# Designing an antibody Fv against HNS binding protein

The starting design was an antibody Fv that could not be placed reliably on its target, HNS binding protein. All structures here were modelled, so every effect on binding is a prediction rather than a measurement.

Target: MAITKRVRVTFDSKFVASTDDINEFTKVLVGYSKRFMAGDNTLKGDEMALAEMAAKEGVEAAVALSIKMAYSKAIKSELSDDYVTVSNIRVEIKQ

Starting design: VH: QVQLVQSGAEVKKPGASVKVSCKAFGYDSTNDVVHWVRQAPGQGLEWVGWIFPDNGMTRYAQKFQGRVTMTRDTSISTAYMELSRLRSDDTAVYYCARYRIGFLGREPEYWGQGTMVTVSS VL: DIQMTQSPSSVSASVGDRVTIACQASQSIDDYLNWYQQRPGKAPQLLIYKADTLDSGVPSRFSGSGSGTDFTLTINSLQPEDFATYYCQQYYRVPRTFGGGTKLEIK

Folding the sequences together gives this model.
């Protein structure tokens, strides 16, 4: 008889970025915001989400979103296997 | 420049253990995902496992489960792979490969030079 | 485990040629596919990730395409330094698995 269980896993991680990394990414987000406001239809998937966030809520909100998205992708990709399907990933950024 | 330097070649007897190190230079390695990949002589590439950033989670290929341990010491920018109960078919070059989790996800990946581990009677 | 099948196992071509290498996954991996180049005696180096995105510093003559189960690596205008073995690798699920490799020989 097969068994199926739901499991919740929580762990902390530390995200580190240099000043140069932050500055370069900020330039990218400003560009995304401008492209979004101009109606640029070449923005796709994650780019569109970041562009919309940057335009509507500001660059700092878009930075937070990018970290959440990057961790979500990494966790899903690295934890999924034949037995385990990873879903409902929640990433919180703490100060 | 970015560089990953691995520990030197090892010769071991069956049943022994080996611990291979991988030290990062030229960048902050705190956010690295570290993968270990091996290549037996004349063969293709085989994934061994990975260790997630911040002294985090590890996952190993099933065939190594119970024999491999991956750790890291971020204070010296070094990751380790220890393989125990060595067999002759563990003879291979062992590579570390690292990439950072950045703002847009995966950043450029770097590889160490490889460490030859020879297991012989 | 997701099995990766590469073809051809080897190919012989001349400088300036266009070469295409195929990779097939045993189940859908969306676009979570890497291409690696390994020159003789050297560590593998990442060329392409997410099926079609060139890694930093990779010449534009390399390109990747595909999603789901069928993927290709294309080298336009083959150069002498492209003599190497090429591997695809899926990173959709653990364990990450590699194709068997394609050895590219320059005539």
């Amino acid at each position: 008889m097969a068994i199926t269980k739901r499991v919740r896993v929580t762990f902390d991680s530390k995200f580190v970025a240099s000043t140069d990394d932050i500055n370069e990414f900020t330039k990218v987000l400003v560009g995304y915001s401008k492209r979004f406001m101009a109606g640029d239809n070449t923005l796709k998937g994650d780019e569109m989400a970041l562009a919309e966030m940057a335009a509507k809520e500001g660059v700092e909100a878009a930075v937070a979103l990018s970290i959440k998205m990057a961790y979500s992708k990494a966790i899903k990709s690295e934890l999924s296997d034949d037995y385990v399907t990873v879903s409902n990933i929640r990433v919180e950024i703490k100060q | 420049q970015v560089q990953l330097v691995q520990s030197g070649a090892e010769v071991k007897k069956p049943g022994a253990s080996v611990k291979v190190s991988c030290k990062a230079f030229g960048y902050d390695s705190t956010n690295d995902v570290v993968h270990w990949v091996r290549q037996a002589p004349g063969q293709g590439l085989e994934w061994v496992g990975w260790i997630f950033p911040d002294n985090g989670m590890t996952r190993y290929a099933q065939k190594f489960q119970g024999r491999v341990t991956m750790t890291r010491d971020t204070s010296i920018s070094t990751a380790y792979m220890e393989l125990s109960r060595l067999r002759s078919d563990d003879t291979a070059v062992y590579y570390c490969a690292r990439y950072r989790i950045g703002f847009l996800g995966r950043e450029p990946e770097y590889w160490g030079q490889g460490t030859m581990v020879t297991v012989s009677s | 485990d997701i099995q990766m099948t590469q073809s051809p196992s080897s190919v012989s071509a001349s400088v300036g040629d266009r070469v295409t290498i195929a990779c097939q996954a045993s189940q859908s991996i969306d676009d979570y596919l890497n291409w690696y180049q390994q020159r003789p005696g050297k560590a593998p180096q990442l060329l392409i990730y997410k099926a079609d995105t060139l890694d930093s510093g990779v010449p534009s003559r390399f390109s990747g395409s595909g999603s789901g189960t069928d993927f290709t690596l294309t080298i336009n205008s083959l150069q002498p330094e492209d003599f190497a073995t090429y591997y695809c690798q899926q990173y959709y699920r653990v364990p990450r698995t590699f194709g068997g490799g394609t050895k590219l020989e320059i005539k």

HC and LC mark the binder's heavy and light chain residues, numbered sequentially along each chain; unmarked residues are the target's. Each round made one substitution in the template, the best design so far.

1. LC Y92F, in CDR-L3, was predicted to be tolerated, with no gain. The Fv had no dependable pose with or without the hydroxyl, leaving no contacts to interpret, and the starting design remained the template.

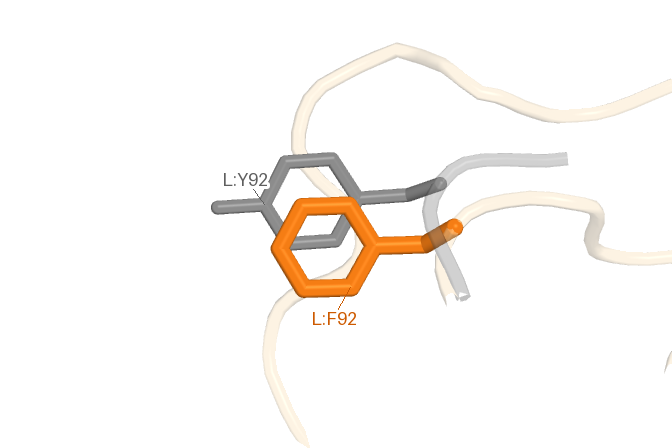
LC Y92F, with the old side chain gray and the new one orange; target residues, blue in close-ups, are too distant to appear. Dashes in these pictures mark polar contacts in a single prediction; only those that persist from model to model count as bonds in the text.

2. HC F103L, in CDR-H3, was predicted to be advantageous and became the template. The Fv now had a defined pose, with the leucine against F15, A17, D21, I22, F25 and I67 and its backbone hydrogen-bonded to S66. This largely hydrophobic patch may accommodate a branched aliphatic side chain more readily than a flat ring.

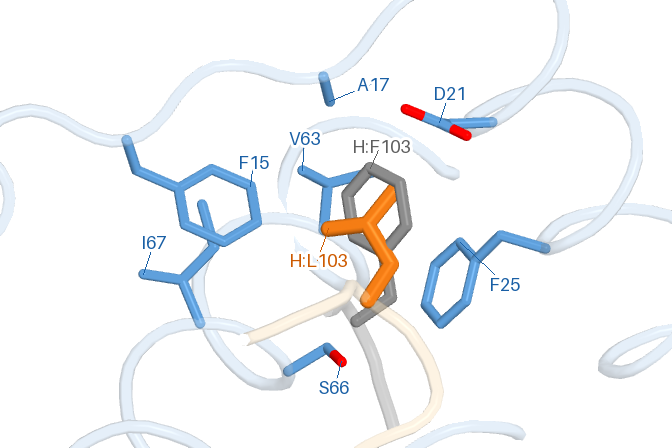
HC F103L among target F15, A17, D21, F25, S66 and I67.

3. In CDR-H2, HC F52Y was predicted to be neutral and was not kept. Phenylalanine lay against F11, Y71, A74 and I75, whereas tyrosine met F11 and E78. New contacts elsewhere, including HC I101 with A74, may have offset lost packing on K14 and V16.

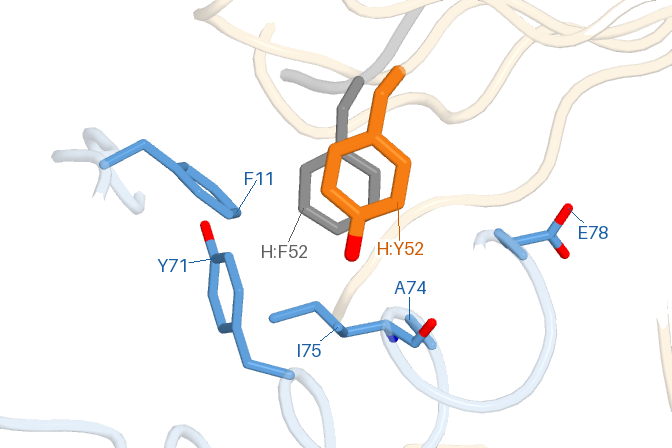
HC F52Y with target F11, Y71, A74, I75 and E78.

4. The prediction for HC P53Y, also in CDR-H2, was advantageous, and it was carried forward. Proline had only grazed S13 and Y71, and tyrosine made no lasting contact, so the benefit was probably indirect, perhaps from freeing the loop backbone. Hydrogen bonds formed from HC D54 to S13 and from the LC Y91 backbone to S77, and HC I101 reached A74, although CDR-H1 lost some packing on K14 and V16.

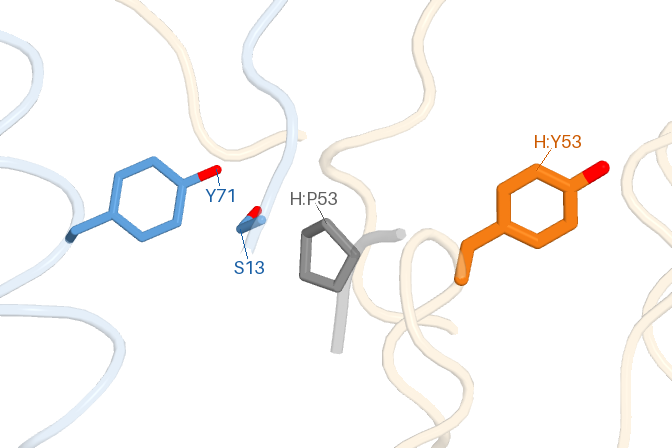
HC P53Y near target S13 and Y71.

5. HC M57F was predicted to be tolerated, leaving the template unchanged. Both side chains rested on F11 from CDR-H2, and an aromatic ring apparently added nothing to the hydrophobic contact that methionine already supplied.

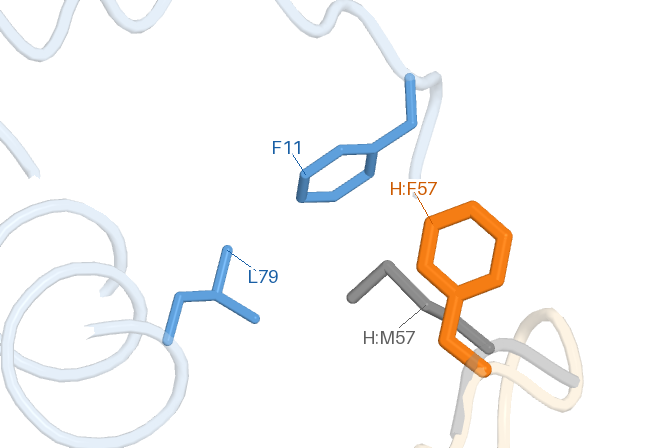
HC M57F beside target F11 and L79.

6. LC Y92I made no appreciable predicted difference and was dropped. Tyrosine skimmed K76 and S77, and isoleucine skimmed these and S80. LC R96 gained a hydrogen bond to the S77 backbone, while LC Y32 and LC Y91 lost interactions with that serine, plausibly an even trade.

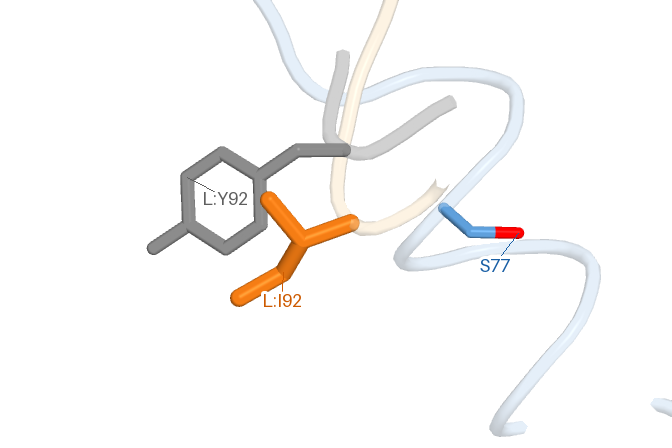
LC Y92I near target S77.

7. LC R93I, in CDR-L3, was predicted to be tolerated but was not adopted. Isoleucine preserved the packing on S80 and D81 while giving up arginine's salt bridge to D82, which suggested that this charge pair contributed little.

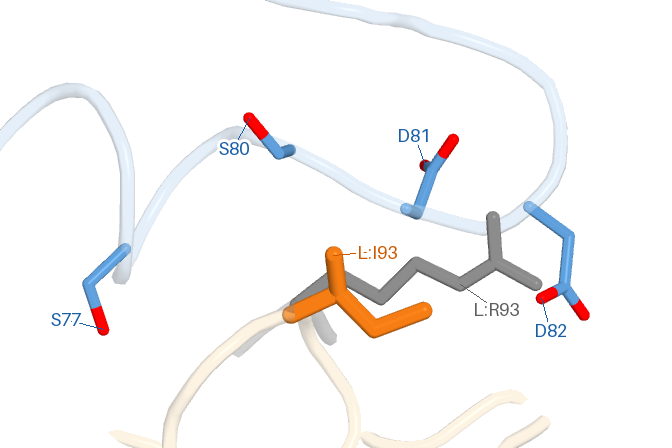
LC R93I with target S77, S80, D81 and D82.

8. With HC R100K, in CDR-H3, the predicted effect was neutral, and arginine stayed. Lysine retained the positive charge and the salt bridge to D21, so the guanidinium group itself seemed dispensable.

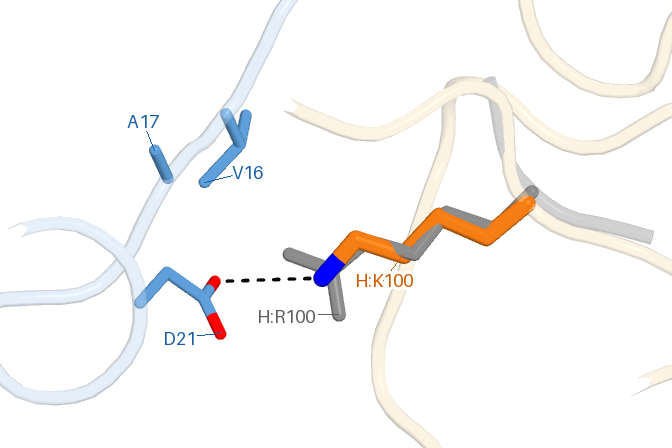
HC R100K near target V16, A17 and D21.

9. HC R106P was predicted to be strongly advantageous and entered the template. Arginine had found no stable partner on the target, whereas proline sat against the helical residues K73 and A74. It may also have stiffened CDR-H3 and removed an unfavorable charge near K73. HC N31 gained hydrogen bonds to the K14 and V16 backbone, and HC T30 met V16, although HC W50 lost a hydrogen bond to E78 and LC Y91 lost its bond to S77.

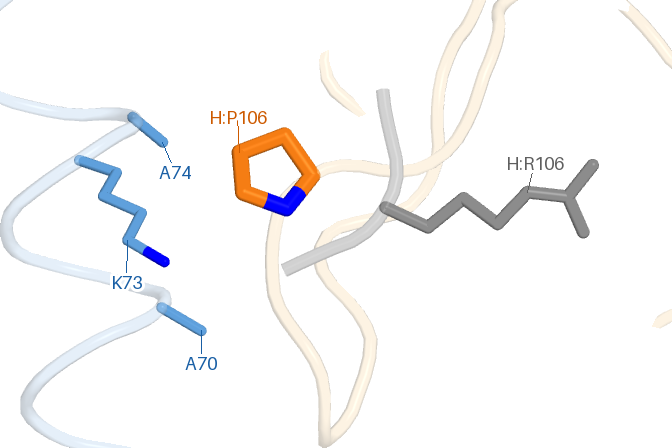
HC R106P beside target A70, K73 and A74.

10. HC N55G, in CDR-H2, was predicted to be damaging and was rejected. Asparagine had hydrogen-bonded to the D12 backbone, while glycine held no persistent contact. HC N31 also lost its hold on K14, F15 and V16, suggesting a wider loosening along this target loop.

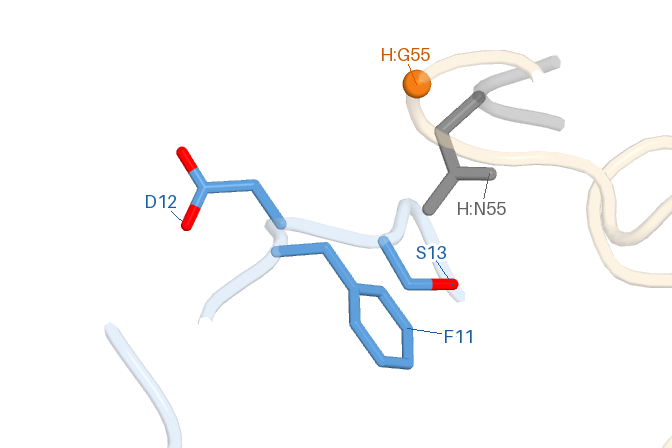
HC N55G with target F11, D12 and S13.

11. Further along CDR-H2, HC R59Q was predicted to be tolerated, and the template stood. Arginine had packed against L79, hydrogen-bonded to its backbone and formed a salt bridge with D81; glutamine merely brushed E78 and L79. The contacts did not explain why this loss cost so little.

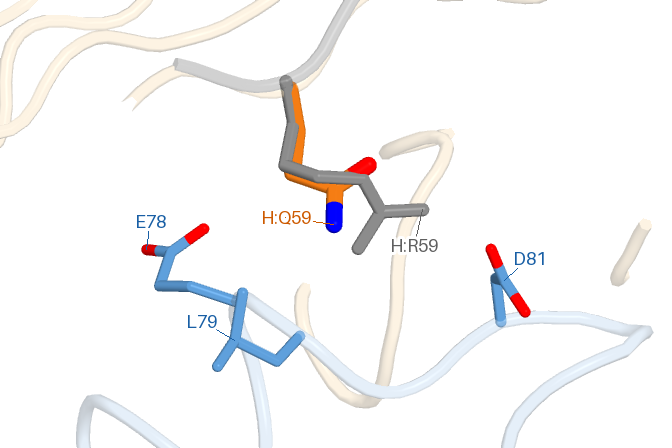
HC R59Q near target E78, L79 and D81.

12. LC Y91E, in CDR-L3, was predicted to be neutral and was set aside. Either residue made only glancing contact with S77, consistent with a peripheral position. LC R93 gained packing on D82, while the HC N31 hydrogen bond to Y71 and the LC R96 salt bridge to E78 disappeared.

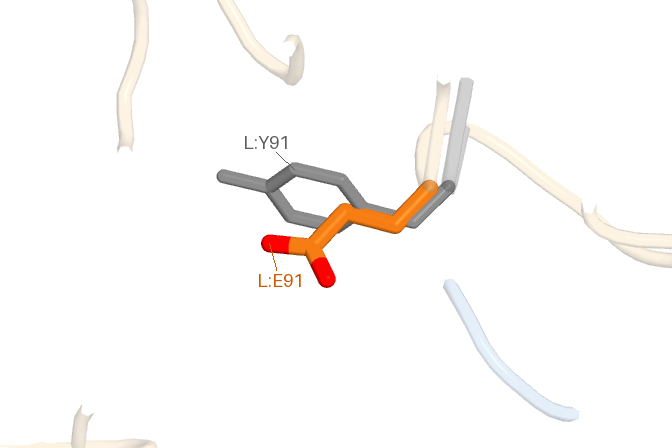
LC Y91E, with no target residue near enough to draw.

13. LC R93H was predicted to be tolerated without displacing the template. Histidine lay against S80, D81 and D82 but lacked arginine's salt bridge. As with isoleucine, packing alone appeared sufficient.

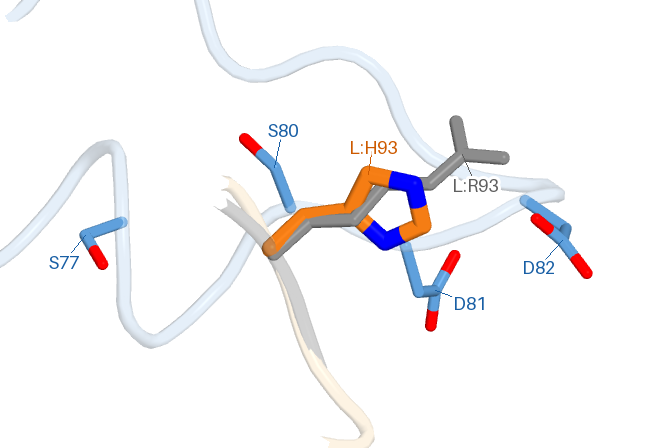
LC R93H with target S77, S80, D81 and D82.

14. The predicted effect of HC R100Y was damaging, so arginine was retained. Tyrosine lost the D21 salt bridge and found no steady replacement, and CDR-H1 lost contacts with K14 and V16. Since lysine had been tolerated on an earlier template, positive charge was probably what mattered.

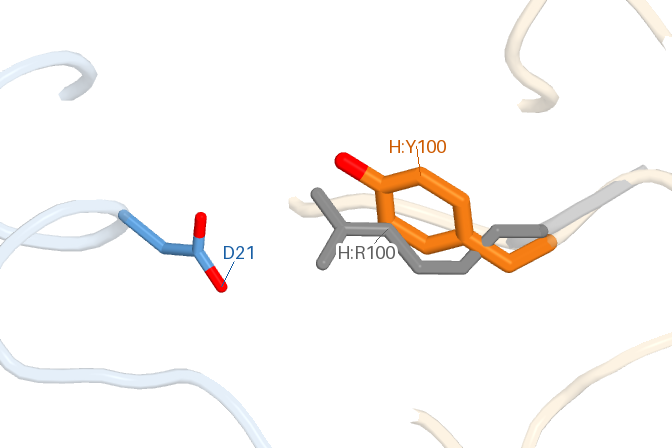
HC R100Y near target D21.

15. HC L104I, in CDR-H3, was predicted to be severely damaging and was discarded. Both isomers contacted F25 and V28, so the local partners did not explain the drop. Branching closer to the backbone may have shifted the loop and its neighbors: HC N31 lost hydrogen bonds to K14 and Y71, and HC V33 left E78, although HC W50 gained a hydrogen bond there.

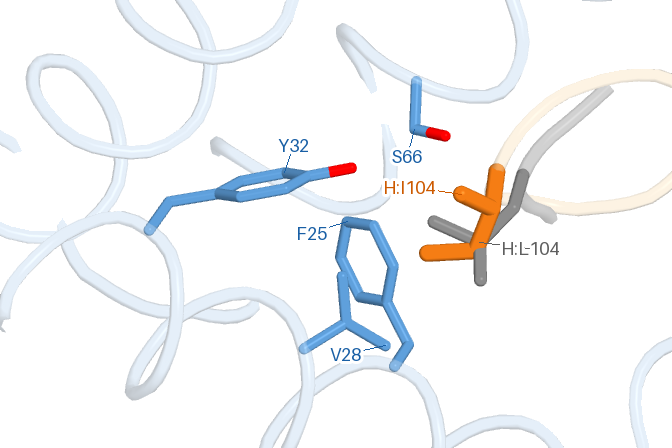
HC L104I among target F25, V28, Y32 and S66.

The best design was the template from round 9, carrying HC F103L/P53Y/R106P. It was predicted to be far better than the start, with moderate confidence in its modelled interface.

Final design: VH: QVQLVQSGAEVKKPGASVKVSCKAFGYDSTNDVVHWVRQAPGQGLEWVGWIFYDNGMTRYAQKFQGRVTMTRDTSISTAYMELSRLRSDDTAVYYCARYRIGLLGPEPEYWGQGTMVTVSS VL: DIQMTQSPSSVSASVGDRVTIACQASQSIDDYLNWYQQRPGKAPQLLIYKADTLDSGVPSRFSGSGSGTDFTLTINSLQPEDFATYYCQQYYRVPRTFGGGTKLEIK

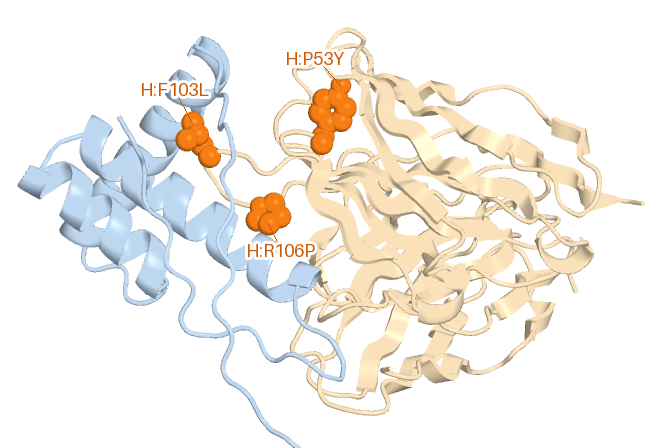
The final complex, with the target pale blue, the binder pale orange and the HC F103L/P53Y/R106P side chains as orange spheres.

The predictions favored an interface led by the heavy chain, with nonpolar CDR-H3 side chains against the target's helices. HC L103 occupied the patch around F15, F25 and I67, HC L104 covered F25 and V28, HC I101 met A70, Y71 and A74, and HC P106 rested on K73 and A74. Beside them, HC position 100 favored a positive charge facing D21.

The target's loop from D12 to V16 suited short polar side chains able to bond to its backbone, supplied by HC N31, HC D54 and HC N55. Nearby, tyrosine was preferred to proline at HC position 53. E78 drew hydrogen bonds from HC H35 and HC Y99 and a salt bridge from LC R96, though these positions were never varied.

Substitutions at LC positions 91 to 93 and HC positions 52, 57 and 59 changed little. The changes to avoid, according to the predictions, were glycine at HC position 55, tyrosine in place of the charge at HC position 100 and, above all, isoleucine at HC position 104.